The target was a type II bacterial toxin-antitoxin system ParE-like toxin domain-containing protein.

Target sequence: MRMFEIRSAKAVRKDLKKLSPEVLKNIKTVHFRNIRENPFQPDELGYAFKGMRSCHFSHKGTSYRIIYEIFEKDELIVIVMIGHREGFYEKLKRRLI

Starting nanobody binder, numbered sequentially along its chain: EVQLVESGGGLVQAGGSLRLSCAASGFTFSDLAVYWYRQAPGKEREWVAAIYDDGRTEYADSVKGRFTISRDNSKNTVYLQMNSLKPEDTAVYYCNVFALEDDGYLRDYWGQGTQVTVSS

Co-folded model of the target and the binder:
């Protein structure tokens, strides 16, 4: 069985600092698994972020985003950003410079 | 190499106090959220307390008002002060970080655990 490898961009280190233990557990046990198993299912982002996908979930009324890219030839997924919705795409824009 | 080492556990009577320590090597705690968990025999590991990079703290309802998490960045150590201990606090206590390594992998680091036993 072929499995995609998951890695993360360095900037994700800062995103992890802000996650509650419950959100972090959910990401680790559910969302990373879902991304690995069905990496192409989540919607592809538009124009400025073309090629990136956004996994969405909610926890206690807060909406979260996991942004990643798929490098299919290398069987690799790279997590680009994790955070809640407010200010998310402006922050993502700054990371892509 | 990243390592977490818990210490300070032991046997204590109900109503007593213990202070647990988690010392880190191979990375710096000042940039990370650090968590305490515990696991009693036959039960799932449960979250106890968190301290975030900005100093904000959070506690499970079962320990609020009795436990205090703190950080000493000069010693690269996180503490859990446990007061008014109850027999139901008996468990192995673990510290935990979830960190991004230089190789791009996210890793879940756990210490070996330290036993806390509270007798009635």
């Amino acid at each position: 069985m072929r499995m995609f490898e998951i890695r993360s961009a360095k900037a994700v280190r800062k995103d992890l600092k802000k996650l509650s233990p419950e959100v972090l557990k959910n990401i680790k046990t559910v969302h990373f698994r879902n991304i690995r198993e069905n990496p192409f299912q989540p919607d592809e982002l538009g124009y400025a972020f073309k090629g990136m996908r956004s996994c969405h979930f909610s926890h206690k009324g807060t909406s979260y985003r996991i942004i990643y890219e798929i490098f299919e030839k290398d069987e690799l997924i790279v997590i680009v950003m994790i955070g809640h919705r407010e200010g998310f795409y402006e922050k993502l824009k700054r990371r892509l410079i | 190499e990243v390592q977490l080492v818990e210490s300070g556990g032991g046997l204590v009577q109900a109503g007593g106090s213990l202070r647990l320590s988690c010392a880190a090597s191979g990375f710096t705690f000042s940039d990370l959220a650090v968590y305490w968990y515990r696991q009693a025999p036959g039960k799932e590991r449960e979250w106890v307390a968190a301290i975030y990079d900005d100093g904000r703290t959070e506690y499970a309802d079962s320990v609020k008002g009795r436990f205090t998490i703190s950080r000493d960045n000069s010693k690269n150590t996180v503490y859990l002060q446990m007061n008014s201990l109850k027999p139901e606090d008996t468990a192995v206590y673990y510290c935990n970080v979830f960190a991004l390594e230089d190789d791009g992998y996210l890793r879940d680091y756990w210490g070996q655990g330290t036993q806390v036993t509270v007798s009635s």

All complexes described here were computer models, so every binding outcome was a prediction rather than a measurement.

The first variant made the change G104W in the binder's CDR3, where the glycine had no steady contact with the target. The mutation was predicted to compromise affinity, and the starting design remained the reference. No reliable binding pose emerged. Perhaps the loop needed glycine's flexibility or had no room for tryptophan.

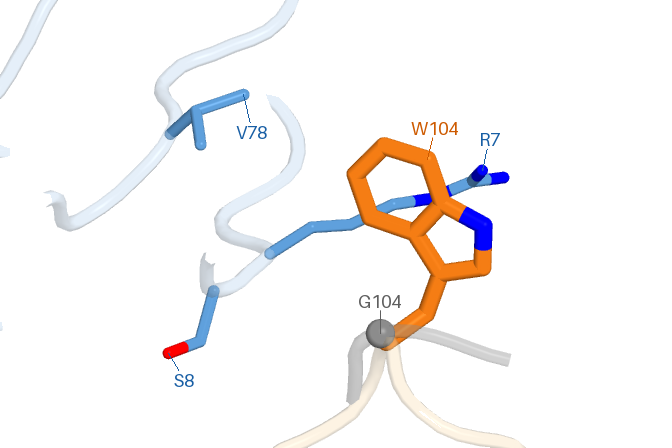
G104W is shown near target R7, S8 and V78, with the old residue gray, the new one orange and target residues blue. Here and below, any dashes link polar atoms that lie close in one sampled model; the text counts only contacts that most of the models share.

In D31A/Y52F, the binder's D31 (CDR1) had made no lasting contact, while Y52 (CDR2) had grazed target K17, L19 and P21. The pair probably left the binder holding the target less tightly, and it was dropped. The model could not place this variant with confidence, so neither change could be singled out.

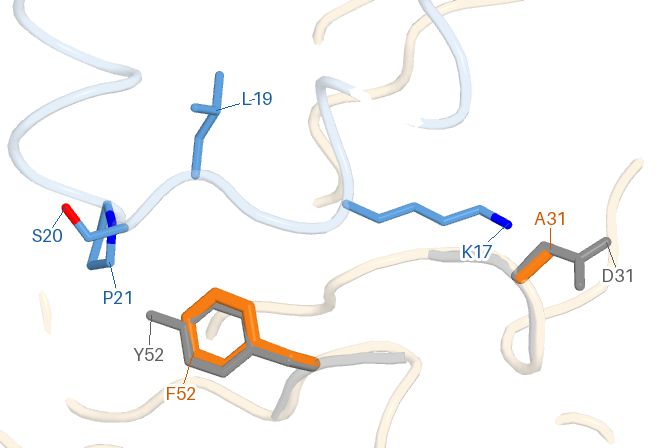
D31A/Y52F is overlaid on the reference pose, near target K17, L19, S20 and P21.

F29L/Y105R changed a CDR1 residue with no steady contact and a CDR3 tyrosine that lay against target R7. With both swapped in, the nanobody ended up a far stronger binder in the prediction and became the reference. L29 stayed out of contact. R105 still packed on R7, despite their like charges, and formed a salt bridge with target E5. That bridge was a plausible source of the gain, although the two changes came together.

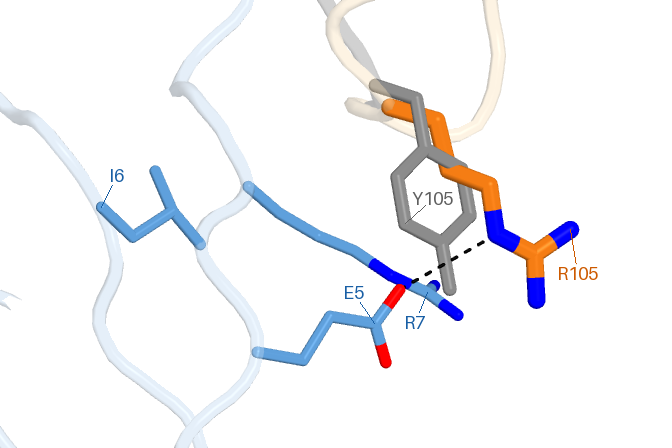
Y105R is shown with target E5, I6 and R7.

E58S/F98L altered a CDR2 glutamate that brushed target P21 and a CDR3 phenylalanine nestled against target L16, L24, K28 and F32. These mutations severely compromised predicted affinity and were discarded. No dependable pose was found. Shrinking a ring in a largely hydrophobic patch was a likely cause, but E58S could have contributed.

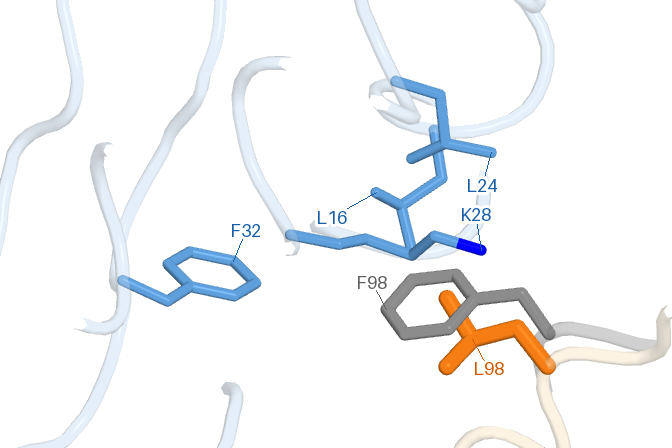
F98L is overlaid on the reference pose, with target L16, L24, K28 and F32.

L32E put an acid at a CDR1 position that had no steady contact. It probably left the binder gripping the target more tightly, and it was carried forward. E32 only grazed target R13, while binder D53 regained packing on target K17. A negative charge may have suited this lysine- and arginine-rich helix even without a firm salt bridge.

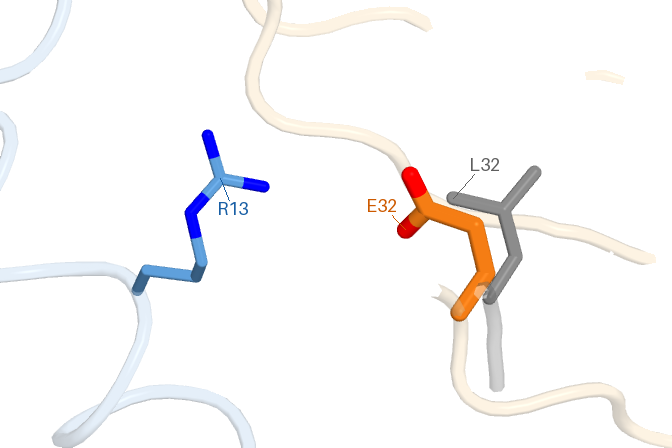
L32E is shown with target R13.

F98L was then tried alone, replacing the ring that touched target L16, L24, K28 and F32. The result was a weaker binder in the model, and F98 stayed. Leucine reached L24 and K28 but lost L16 and F32, suggesting that hydrophobic character was insufficient without the size to span the patch.

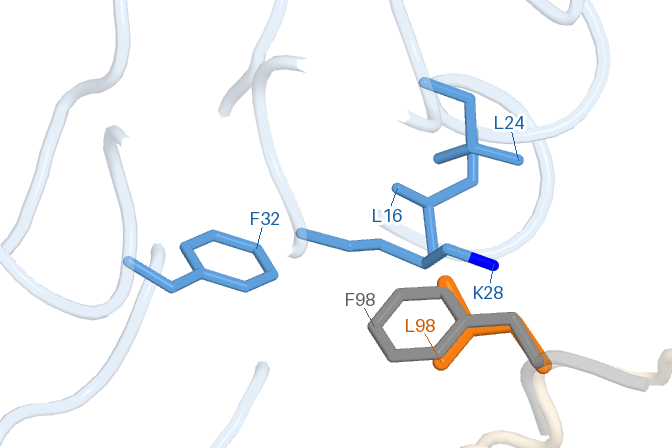
F98L is shown with target L16, L24, K28 and F32.

Y52R replaced the CDR2 tyrosine that lightly touched target K17, L19 and P21. The mutation was predicted to leave affinity about the same and was not adopted. Arginine hydrogen-bonded to the backbone of K17 and L19, and binder E58 settled against P21. The cost of bringing a positive charge near a basic surface may have offset these contacts.

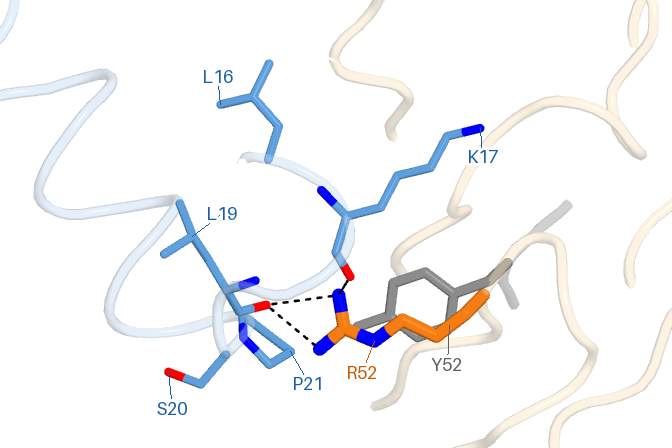
Y52R is shown with target L16, K17, L19, S20 and P21.

R105L/L106I changed CDR3 neighbors: R105 had paired with target E5 and packed on R7, and L106 had rested on target S8 and F32. The pair probably loosened binding, and the reference stood. L105 kept R7 but lost the salt bridge, while I106 shifted to L16, K28 and F32. Elsewhere, binder D102 gained a salt bridge to target R13 and binder D53 lost one to target K17. With so much rearranged, no single cause stood out.

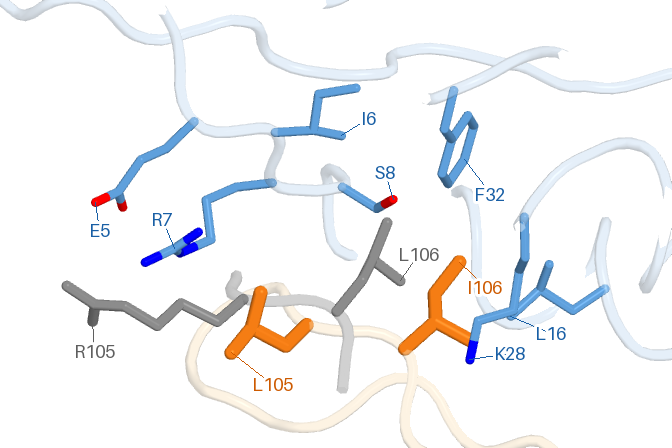
R105L/L106I is shown with target E5, I6, R7, S8, L16, K28 and F32.

R105D reversed the charge of the binder residue that contacted target E5 and R7. With it, the nanobody ended up a far weaker predicted binder, so arginine was retained. The complex had no convincing pose. Aspartate might have been expected to suit R7, but it was probably repelled by E5 and too short to pack as arginine had.

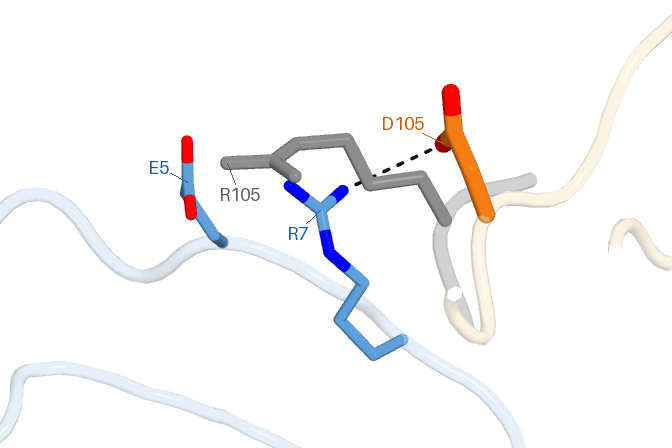
R105D is shown with target E5 and R7.

A33N enlarged a CDR1 alanine that had made no steady contact. The mutation boosted computed affinity, and this variant became the reference. N33 lay against target K17 and hydrogen-bonded to its backbone, while binder D102 gained a salt bridge with target R13. Asparagine apparently supplied both the reach and the polar group that alanine lacked.

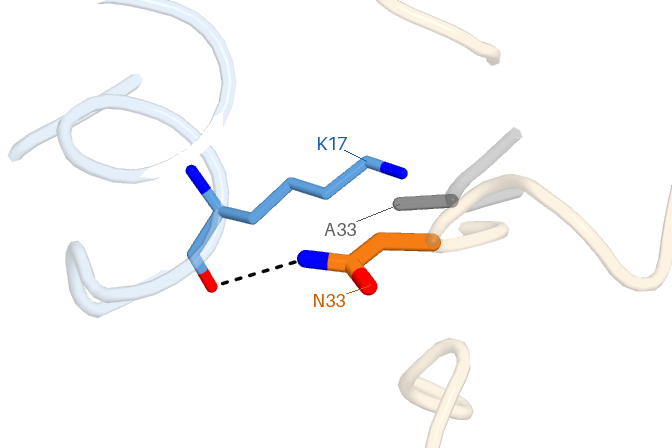
A33N is shown with target K17.

A99V changed a CDR3 alanine that had no stable contact with the target. It probably left the binder holding on about as tightly, and it was not kept. Valine made no steady contact either, so its extra bulk seemed to offer the interface nothing.

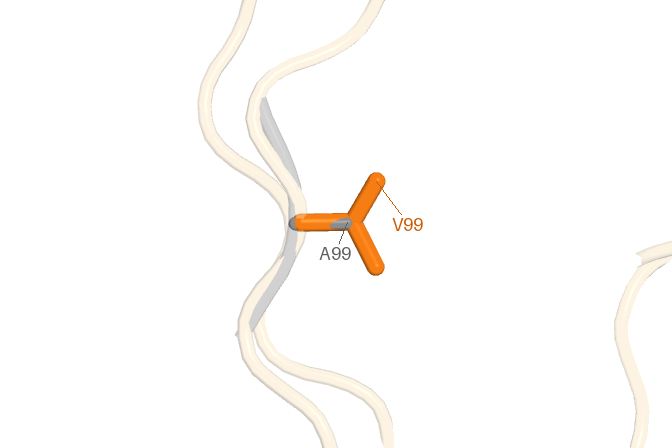
A99V is shown, with no target residue close enough to be drawn.

L100K/D103Q altered two CDR3 residues. L100 had packed on target S8, K10 and R13, with a backbone hydrogen bond to R13, and D103 had made a backbone hydrogen bond to target R7. This variant came out a much weaker binder in the model and was rejected. Q103 kept its bond, but K100 only skimmed the surface, and R13's salt bridge passed from binder D102 to E32. Lysine between two basic target residues was the likelier problem, though it was not tested alone.

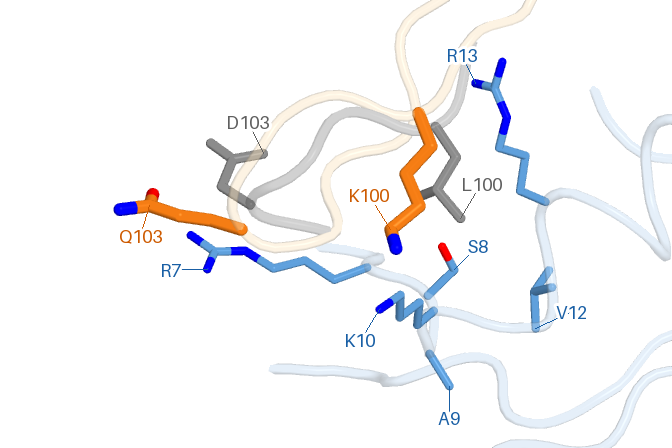
L100K/D103Q is shown with target R7, S8, A9, K10, V12 and R13.

D103T changed only the binder aspartate whose backbone bonded to target R7. The mutation essentially spared predicted affinity, and the reference was unchanged. Threonine kept the same bond, consistent with a contact that depended little on the side chain.

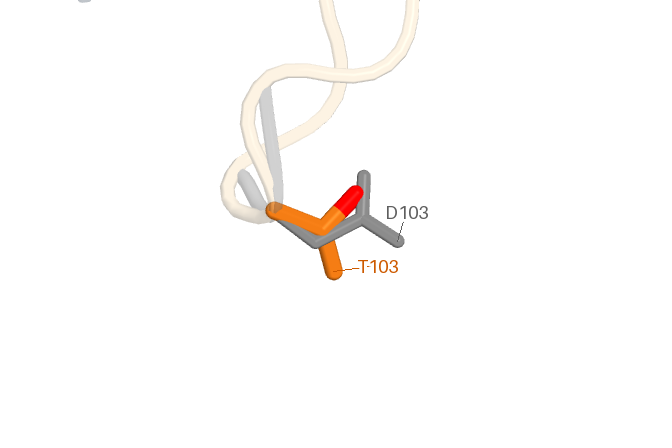
D103T is shown, with no target residue close enough to be drawn.

D103Q/L106I replaced that aspartate together with the binder leucine lying on target S8 and F32. The pair probably left the binder less tightly bound, and it was set aside. Both new residues preserved their contacts, but binder L100 lost its backbone bond to target R13, which now paired with binder E32 instead of D102. Either change might have nudged the loop, but the contacts gave no clear explanation.

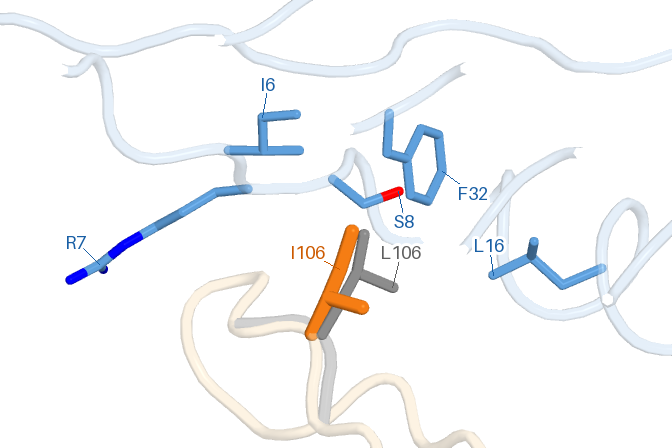
L106I is shown with target I6, R7, S8, L16 and F32.

R105L, on its own, removed the binder arginine that bridged to target E5 and leaned on R7. It yielded a weaker predicted binder and was not carried forward. Leucine packed on both residues but could form no salt bridge. Together with R105D, this suggested that the positive charge mattered beyond packing alone.

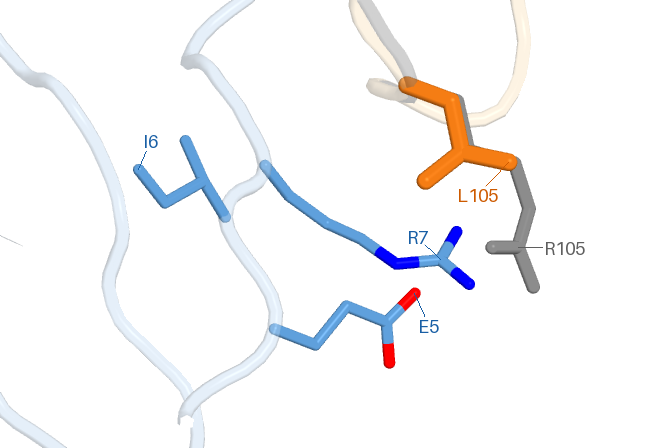
R105L is shown with target E5, I6 and R7.

L106G/D108Y changed the CDR3 leucine touching target S8 and F32 and the CDR3 aspartate salt-bridged to target K28. The mutations sharply reduced predicted affinity and were discarded. The model offered no trustworthy pose. A hydrophobic side chain and a charge pair had been removed at once, and either loss could have been responsible.

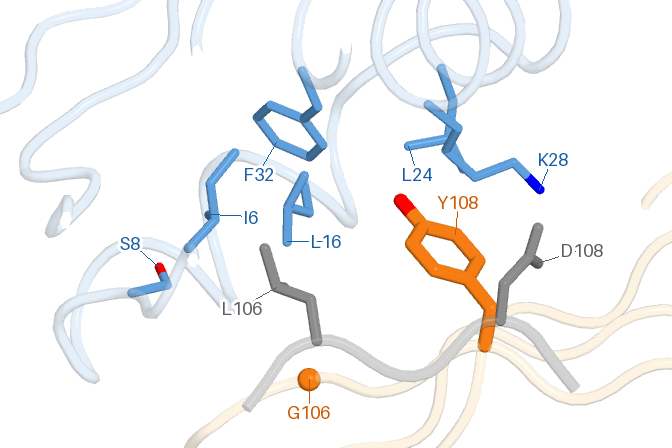
L106G/D108Y is overlaid on the reference pose, with target I6, S8, L16, L24, K28 and F32.

F98P put proline in place of the binder ring that spanned target L16, L24, K28 and F32. It probably left the binder holding far less tightly, and the reference stood. P98 touched only L24, and hydrogen bonds from binder R45 to target K25 and binder N96 to target K28 disappeared. Proline likely underfilled the patch and may also have distorted the backbone.

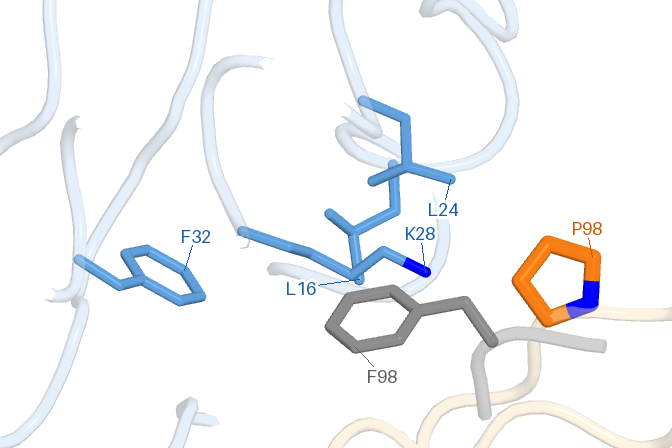
F98P is shown with target L16, L24, K28 and F32.

F98A/L106D replaced that same ring and the binder leucine on target S8 and F32. The nanobody ended up a far weaker binder in the prediction, and neither change was kept. A98 scarcely reached L24 and K28, and the R45 and N96 hydrogen bonds were again lost. D106 formed a salt bridge with K28, which apparently could not make up for stripping two hydrophobic side chains from around F32.

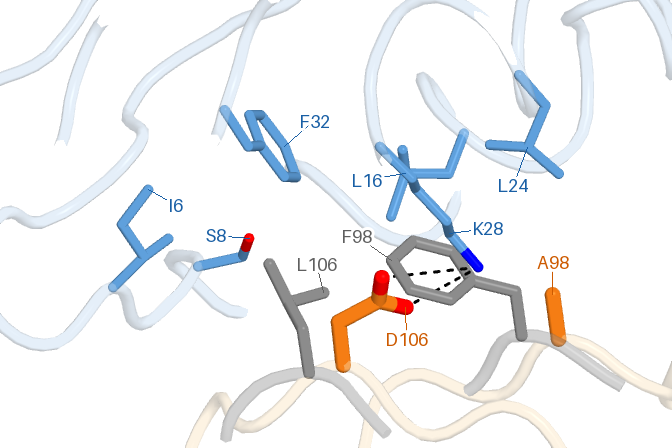
F98A/L106D is shown with target I6, S8, L16, L24, K28 and F32.

The best design overall carried F29L/L32E/A33N/Y105R. Its interface was modeled with confidence, and it was predicted to bind far better than the starting nanobody.

Final sequence: EVQLVESGGGLVQAGGSLRLSCAASGFTLSDENVYWYRQAPGKEREWVAAIYDDGRTEYADSVKGRFTISRDNSKNTVYLQMNSLKPEDTAVYYCNVFALEDDGRLRDYWGQGTQVTVSS

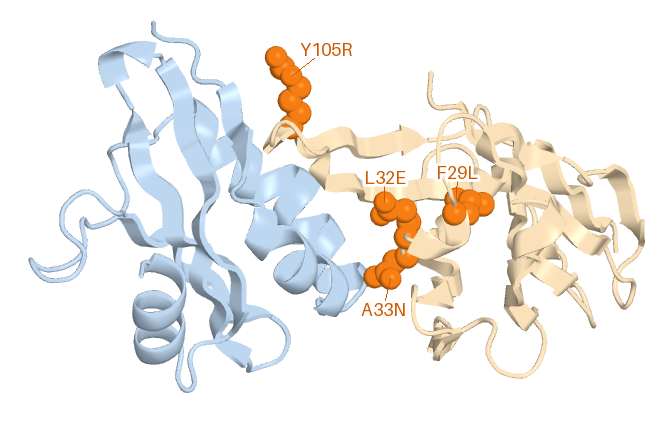
The final complex is shown with the target pale blue, the binder pale orange and the side chains that differ from the start as orange spheres.

The predictions favored a hydrophobic center with well-placed polar partners around it. At binder position 98, phenylalanine covered target L16, L24, K28 and F32, and every smaller replacement fared worse. Leucines at binder positions 100 and 106 added packing, although they were only ever changed alongside other residues. Binder Y35 and W47 rested on target P21 and were not varied.

Around this center, the models favored arginine at binder position 105 facing target E5, asparagine at 33 reaching the backbone of target K17, and glutamate at 32 near target R13. Binder D53, D102 and D108 paired with target K17, R13 and K28, respectively. Binder positions 52, 99 and 103 each tolerated a substitution without gain. The predictions argued against shrinking F98, removing or reversing the charge at 105 and putting a bulky residue at 104. Less certainly, they also argued against placing a charge at 100 or 106.